Biochemist: The target is a bacterial helix-turn-helix domain-containing protein, possibly just one domain of it: MHEIMNAKGGQDTSRALLSGWISRADLAQELEVTEGTLRRWTLERWGPPCIRAGRKIYYRRSAVIEWLEDQEAADLRRARRGARR

The starting binder is a nanobody, numbered sequentially along its chain: QVQLVESGGGLVQPGGSLRLSCAASGITLPVVIAGWYRQAPGKQRELVARSYLLGSTDYADSVKGRFTISRDNDKSTVYLQMNSLKPEDTAVYYCNIGLLDPRLQGIRTSWGQGTQVTVSS

This is the structural model for those sequences.
């Protein structure tokens, strides 16, 4: 998907498609983990969902955000239960 | 361990501006969520602004175009720029962050103590 879609010269459709995705390498940098960690999460069926495009792994940005929202909600539910006496 | 200290609240006239700061200390994990909430007397705490890793932001409808959340990673500080303030914005404002803990496969959230914002003529 990315190799052919990275064409230059005012192809806004290609840039819009790519703007919705982040590579595993870039996501690892943002989360301050290794790509190996992200791969392990995928194997364990935890973490944000991803796809393989050729030899590279990509994550939809909206899916990463949704996954973060789910993790936040789970923590808030745990915190409420822990606050009981 | 993690401590959040809000500052920048106070009394301001309608139409005025304030910048809230939330200084974080004890951070040893990545901050993947940052946000501001507020609670007016007799009301439930409500989301004002939230910023996710990768730059996505979310604002309450009542503050869109007037408030801006931002972050300075070098200073471990989260900001809320509040412009065109209205009496309806009067509340205690709370900072909130979410920390990703890869070993626990989870996010831990932390809250500050709050700073009072009062908009009155």
């Amino acid at each position: 998907m990315h190799e052919i879609m990275n064409a230059k010269g005012g192809q806004d459709t290609s840039r819009a498609l790519l703007s919705g995705w982040i590579s595993r390498a870039d996501l690892a940098q943002e989360l301050e983990v290794t790509e190996g960690t992200l791969r392990r999460w995928t194997l364990e069926r935890w973490g944000p969902p991803c796809i393989r495009a050729g030899r590279k792994i990509y994550y939809r940005r909206s899916a990463v955000i949704e996954w973060l929202e789910d993790q936040e909600a789970a923590d808030l539910r745990r915190a409420r239960r822990g606050a009981r006496r | 361990q993690v401590q959040l200290v809000e500052s920048g609240g106070g009394l301001v006239q309608p139409g005025g501006s304030l910048r809230l700061s939330c200084a974080a200390s004890g951070i040893t994990l990545p901050v993947v969520i940052a946000g501001w909430y507020r609670q007016a007397p007799g009301k439930q705490r409500e989301l004002v602004a939230r910023s996710y890793l990768l730059g996505s932001t979310d604002y309450a409808d009542s503050v869109k175009g007037r408030f801006t959340i931002s972050r300075d990673n070098d200073k471990s500080t989260v900001y809320l720029q509040m412009n065109s303030l209205k009496p309806e914005d009067t509340a205690v404002y709370y900072c909130n962050i979410g920390l990703l803990d890869p070993r626990l496969q989870g996010i831990r959230t932390s809250w500050g103590q709050g700073t009072q914002v009062t908009v009155s003529s």

What is the site like?

Structural biologist: It is mostly helical. The target offers hydrophobic residues such as I22, L31, V64, I65 and L68, the tryptophans W41 and W46, and acidic residues including E44, E69, E72 and D75. Every structure and outcome here comes from computation, not from experiment. The starting nanobody, our first baseline, has no reliably predicted pose.

Biochemist: What do L to A at position 104 and Q to K at position 105 do in CDR3?

Structural biologist: Without a reliable pose, neither original residue has known partners. The pair is expected to make little difference. The mutant's placement is just as uncertain, so contacts explain nothing here, and the baseline stays.

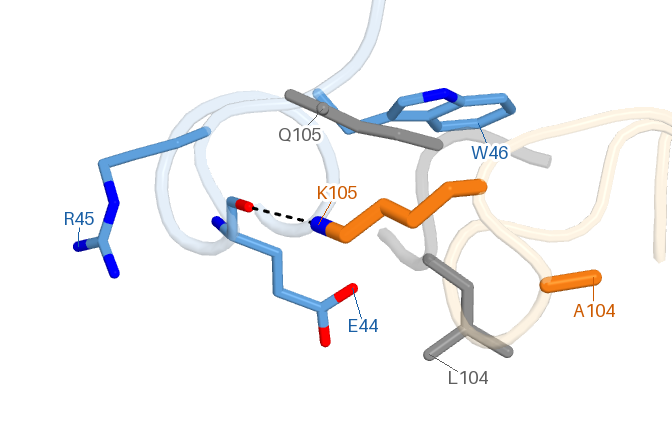
L to A at position 104 and Q to K at position 105 near target E44, R45 and W46, with the old binder laid onto the new pose, old side chains gray, new ones orange and target residues blue. Each close-up shows one of several predicted models, with close polar atoms joined by dashes; the description keeps to bonds found in a majority of the models.

Biochemist: And G to S at position 106, in the same loop?

Structural biologist: The glycine likewise has no assignable contacts. This mutation is expected to help, and it becomes the baseline. A credible pose appears, with S106 just grazing the target's W46. So light a touch explains little, but serine is less flexible than glycine and may steady the loop.

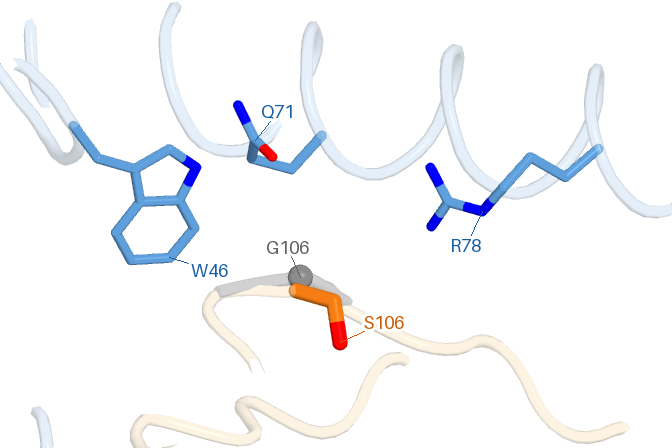
G to S at position 106, with target W46, Q71 and R78.

Biochemist: In CDR2, what about L to F at position 53 with L to S at position 54?

Structural biologist: L53 rests against the target's E30 and L31, and L54 against its E30 and V64. Replacing both is expected to hurt, so neither change is kept. The pose becomes uncertain again. Phenylalanine may crowd one spot while serine gives up hydrophobic contact at the other, though I can't separate their effects.

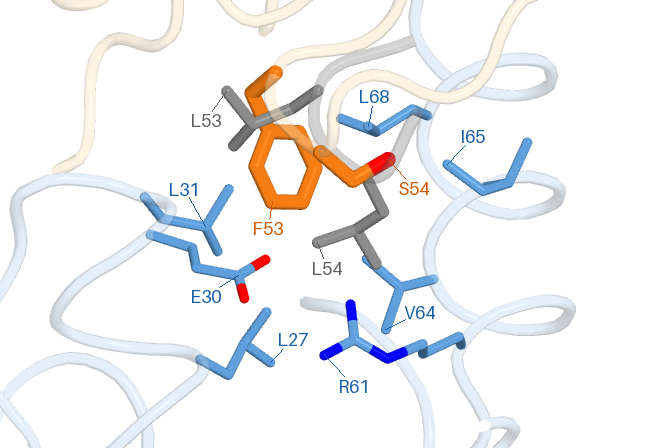
L to F at position 53 and L to S at position 54, with target residues including E30, L31 and V64.

Biochemist: How does G to L at position 98 in CDR3 fare?

Structural biologist: G98 makes no consistent contact with the target. Leucine there is expected to help and joins the baseline. It lies against the target's E72, probably filling space beside the nonpolar stem of that side chain. The rest of the binder shifts too: L54 reaches the target's I22, while I33, Y52 and Q105 lose packing against its E72, L68 and W41, respectively.

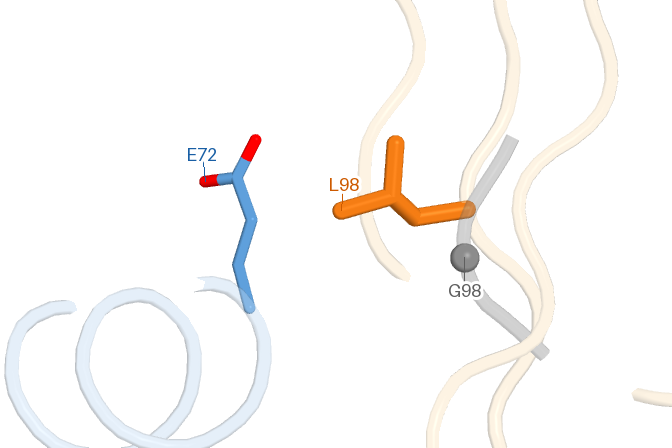
G to L at position 98, with target E72.

Biochemist: Take Q to R at position 105 together with I to L at position 107.

Structural biologist: Q105 hydrogen-bonds to the target's E44 and leans on its W46, while I107 touches its Q71. The combination is expected to help, and both carry forward. R105 keeps the tryptophan contact and forms a salt bridge with E44. L107 packs against the target's Q71 and E72, and its backbone hydrogen-bonds to D75. Either the charge pairing or the leucine's fit could account for the gain.

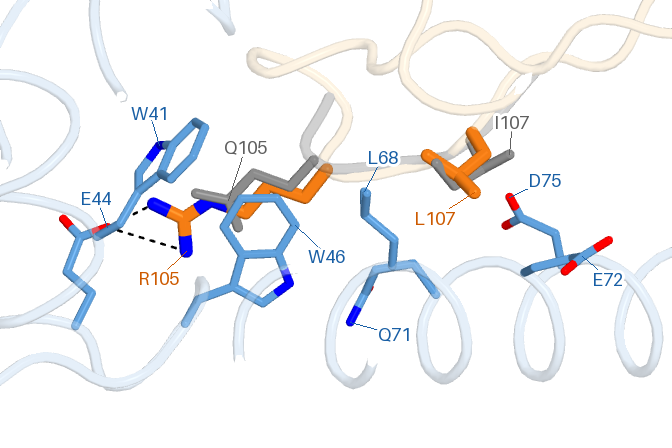
Q to R at position 105 and I to L at position 107, with target residues including E44, W46, Q71, E72 and D75.

Biochemist: What happens with S to P at position 56 and L to Y at position 107?

Structural biologist: S56, in CDR2, touches the target's I65, and L107 has those contacts with Q71, E72 and D75. This mutant is expected to hurt badly and is dropped. It has no dependable pose. Proline could distort CDR2, or tyrosine could be too large for the leucine's place.

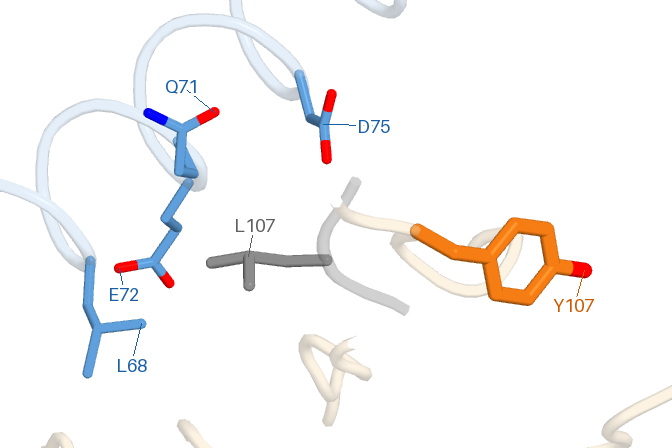
L to Y at position 107, with target L68, Q71, E72 and D75.

Biochemist: What about V to F at position 32, in CDR1?

Structural biologist: V32 sits against the target's L68. Phenylalanine is expected to hurt a great deal, so valine stays. The mutant cannot be placed with confidence. Since both side chains are hydrophobic, I suspect size: the ring may not fit where valine does.

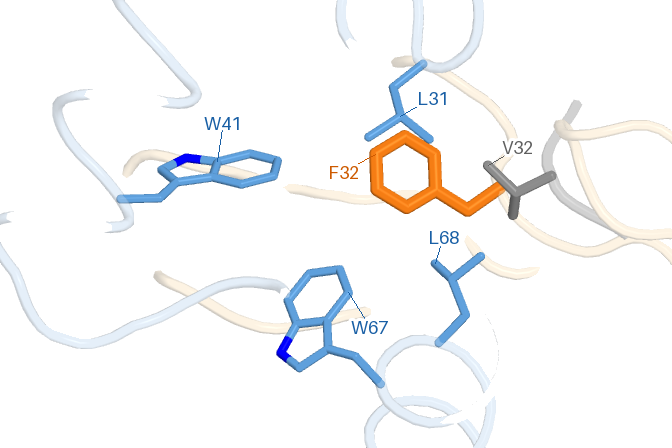
V to F at position 32, with target L31, W41, W67 and L68.

Biochemist: Suppose we have I to F at position 33 and R to F at position 105.

Structural biologist: I33, in CDR1, only brushes the target's L68 and E72, whereas R105 pairs with its E44 and lies on W46. Together the mutations are expected to hurt severely, and the baseline holds. No convincing pose remains. Phenylalanine cannot form the salt bridge, and extra bulk at position 33 may also interfere.

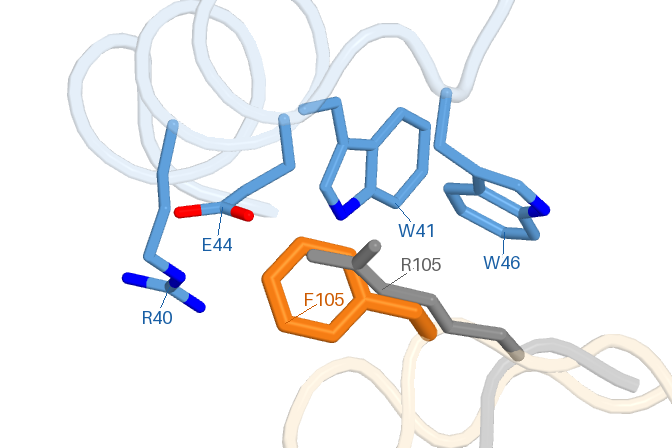
R to F at position 105, with target R40, W41, E44 and W46.

Biochemist: How about L to Y at position 54 alone?

Structural biologist: L54 now nestles among the target's I22, E30, R61 and V64. Tyrosine is expected to hurt markedly and is not kept. It retains I22, E30 and R61 but loses V64. The binder's S56 also leaves the target's I65, while L100 gains its L31. Perhaps the polar hydroxyl sits poorly in this largely hydrophobic patch.

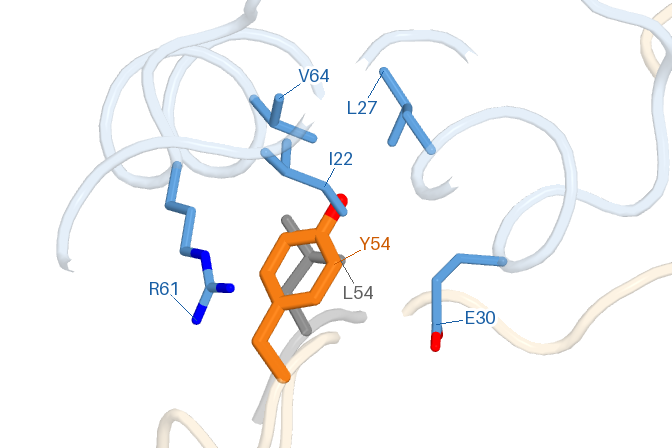
L to Y at position 54, with target I22, L27, E30, R61 and V64.

Biochemist: And next door, L to Y at position 53?

Structural biologist: L53 contacts the target's E30 and L31. Here tyrosine is expected to hurt considerably, so leucine remains. The prediction no longer settles on a pose. Along with the earlier mutant carrying phenylalanine here, that suggests little room for an aromatic ring.

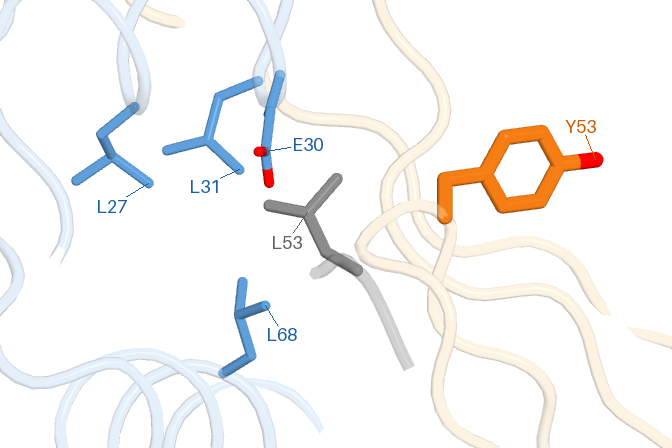
L to Y at position 53, with target L27, E30, L31 and L68.

Biochemist: What comes of L to F at position 54 with D to N at position 58?

Structural biologist: L54 still touches the target's I22, E30, R61 and V64, while D58, also in CDR2, has no stable partner. These mutations are expected to help, and both enter the baseline. F54 trades E30 for I65 and keeps the rest. The binder's L53 moves from the target's E30 and L31 to its L68, L100 picks up L31, and S56 loses I65.

Biochemist: Why would phenylalanine differ from tyrosine?

Structural biologist: A ring without a hydroxyl may settle better among hydrophobic side chains. But I can't credit it alone. Although N58 has no stable contact either, it removes a negative charge, which could matter near an acidic surface.

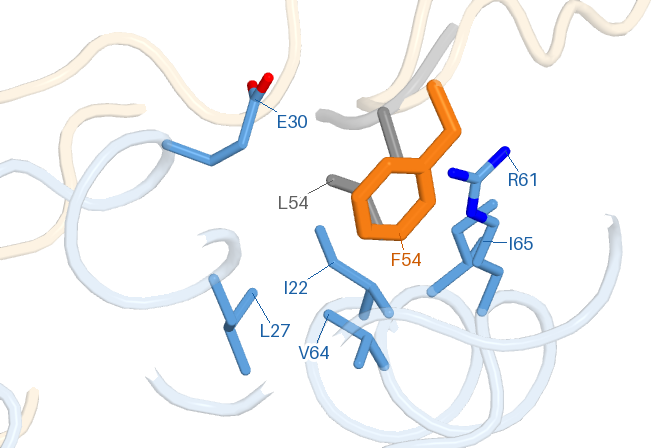
L to F at position 54, with target residues including I22, R61, V64 and I65.

Biochemist: Consider Y to R at position 52 with S to I at position 106.

Structural biologist: Y52, in CDR2, lies against the target's I65 and E69 and hydrogen-bonds to E69. S106 by now just skims its D75. The pair is expected to hurt heavily and is discarded. No trustworthy pose survives. Arginine might complement E69 yet fail to replace the ring's packing, or the branched isoleucine might disturb CDR3.

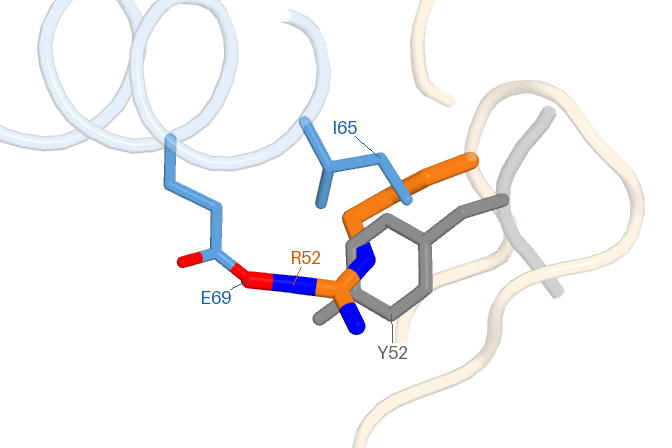
Y to R at position 52, with target I65 and E69.

Biochemist: What of R to D at position 105 with L to S at position 107?

Structural biologist: R105 engages the target's E44 and W46, and L107 its Q71, E72 and D75. We keep both, because this mutant is expected to hurt substantially. D105 still touches W46, and it finds a salt bridge with the target's R40 and a hydrogen bond to W41, but it puts negative charge beside E44. S107 only grazes W46, Q71 and D75.

Elsewhere, the binder's I33 gains packing on the target's L68 and E72, and L53 regains L31, while L100 loses L31 and P102 loses W41. Repulsion and lost packing plausibly outweigh the new contacts.

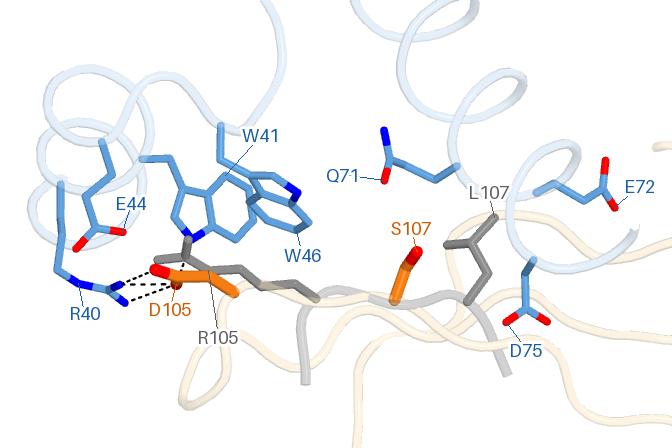
R to D at position 105 and L to S at position 107, with target residues including R40, E44, W46, Q71 and D75.

Biochemist: And R to P at position 105 with S to N at position 106?

Structural biologist: Again R105 starts on the target's E44 and W46, with S106 scarcely touching D75. This combination is expected to hurt sharply, leaving the baseline unchanged. P105 keeps W46 but has no salt bridge, and N106 merely brushes W46. The binder's P102 loses the target's W41, and L107 loses E72 and the hydrogen bond to D75, which suggests a reshaped loop.

New contacts, from the binder's I33 to the target's L68 and from Y37 and R50 to its E72, apparently don't compensate.

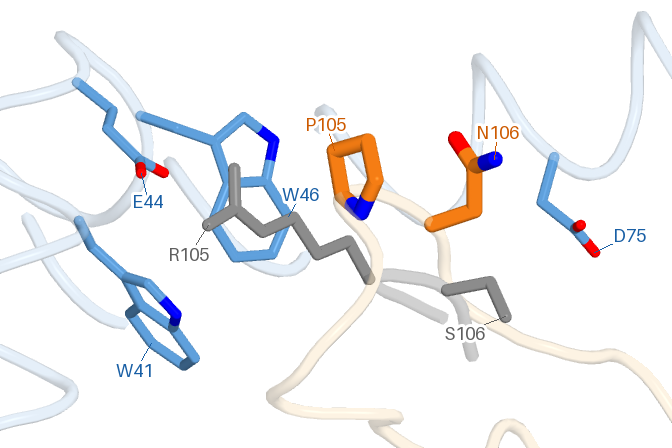
R to P at position 105 and S to N at position 106, with target W41, E44, W46 and D75.

Biochemist: How does F to D at position 54 go with L to Y at position 107?

Structural biologist: F54 rests among the target's I22, R61, V64 and I65, and L107 along its Q71, E72 and D75. The changes are expected to hurt greatly, and neither is retained. The binder's placement becomes unreliable. Aspartate probably suits that hydrophobic patch poorly, even with R61 nearby. Tyrosine at 107 is suspect again, but here too it has company.

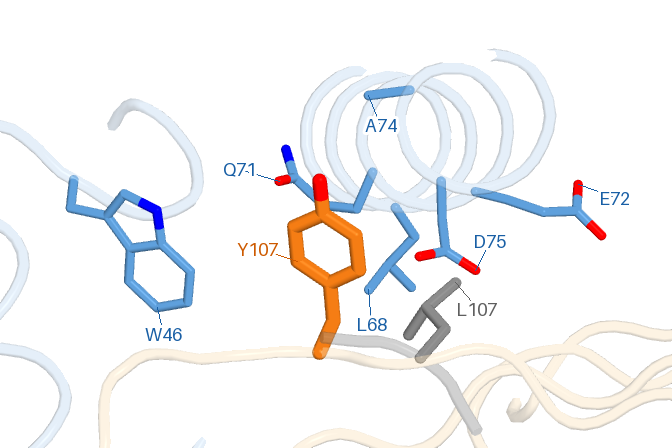
L to Y at position 107, with target residues including Q71, E72 and D75.

Biochemist: What about P to Y at position 30, in CDR1?

Structural biologist: P30 fits against the target's L31 and E32. The swap is expected to hurt a lot, so proline stays. No clear pose emerges, and I can only infer that the loop needs proline's rigidity or compactness.

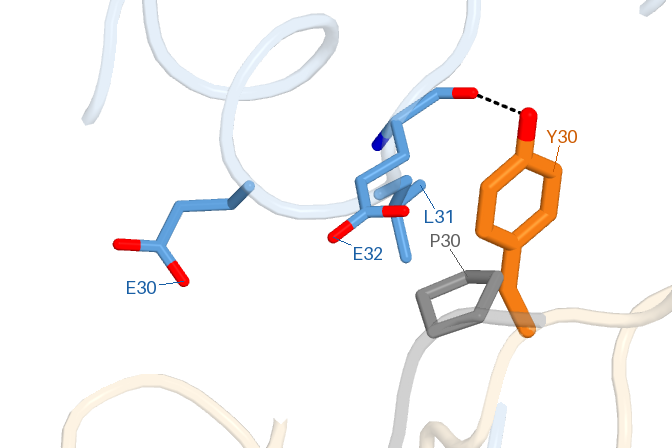
P to Y at position 30, with target E30, L31 and E32.

Biochemist: Which design comes out best overall?

Structural biologist: The baseline carrying F54, N58, L98, R105, S106 and L107: QVQLVESGGGLVQPGGSLRLSCAASGITLPVVIAGWYRQAPGKQRELVARSYLFGSTNYADSVKGRFTISRDNDKSTVYLQMNSLKPEDTAVYYCNILLLDPRLRSLRTSWGQGTQVTVSS

It is predicted to bind far better than the start, with a confidently modelled interface.

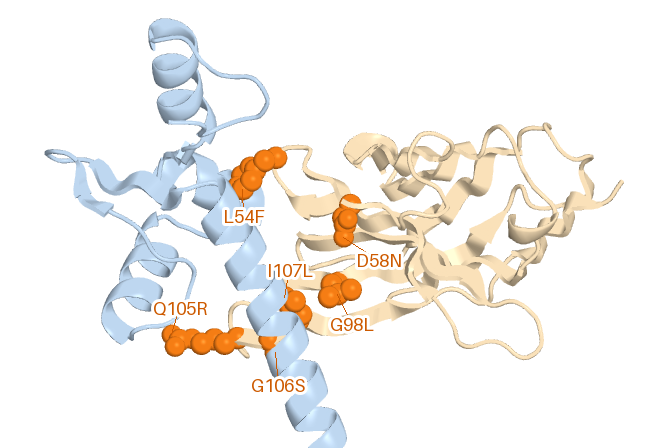
The whole final complex, with the target pale blue, the binder pale orange and side chains that differ from the start as orange spheres.

Biochemist: So what does this target want from a binder?

Structural biologist: The predictions favor well-fitted hydrophobic packing, supported by positive charges facing the target's glutamates. In CDR1, that means compact P30 against the target's L31 and E32, and V32 against its L68. In CDR2, Y52 packs on the target's I65 and hydrogen-bonds to E69, L53 meets L68, and nonpolar F54 covers I22, R61, V64 and I65. The binder's R50 forms a salt bridge with the target's E72.

In CDR3, they favor L98 against the target's E72, L100 against its L31, and P102 against V33 and W41. R105 supplies a long, positive side chain for the target's E44 and W46, serine is preferred to glycine at 106, and L107 lies along Q71 and E72 with its backbone bonded to D75.

They argue against aromatic rings at binder positions 30, 32 and 53, and tyrosine at 54. Less certainly, because those mutations come in pairs, they disfavor serine or aspartate at 54, tyrosine or serine at 107, and giving up Y52 or R105.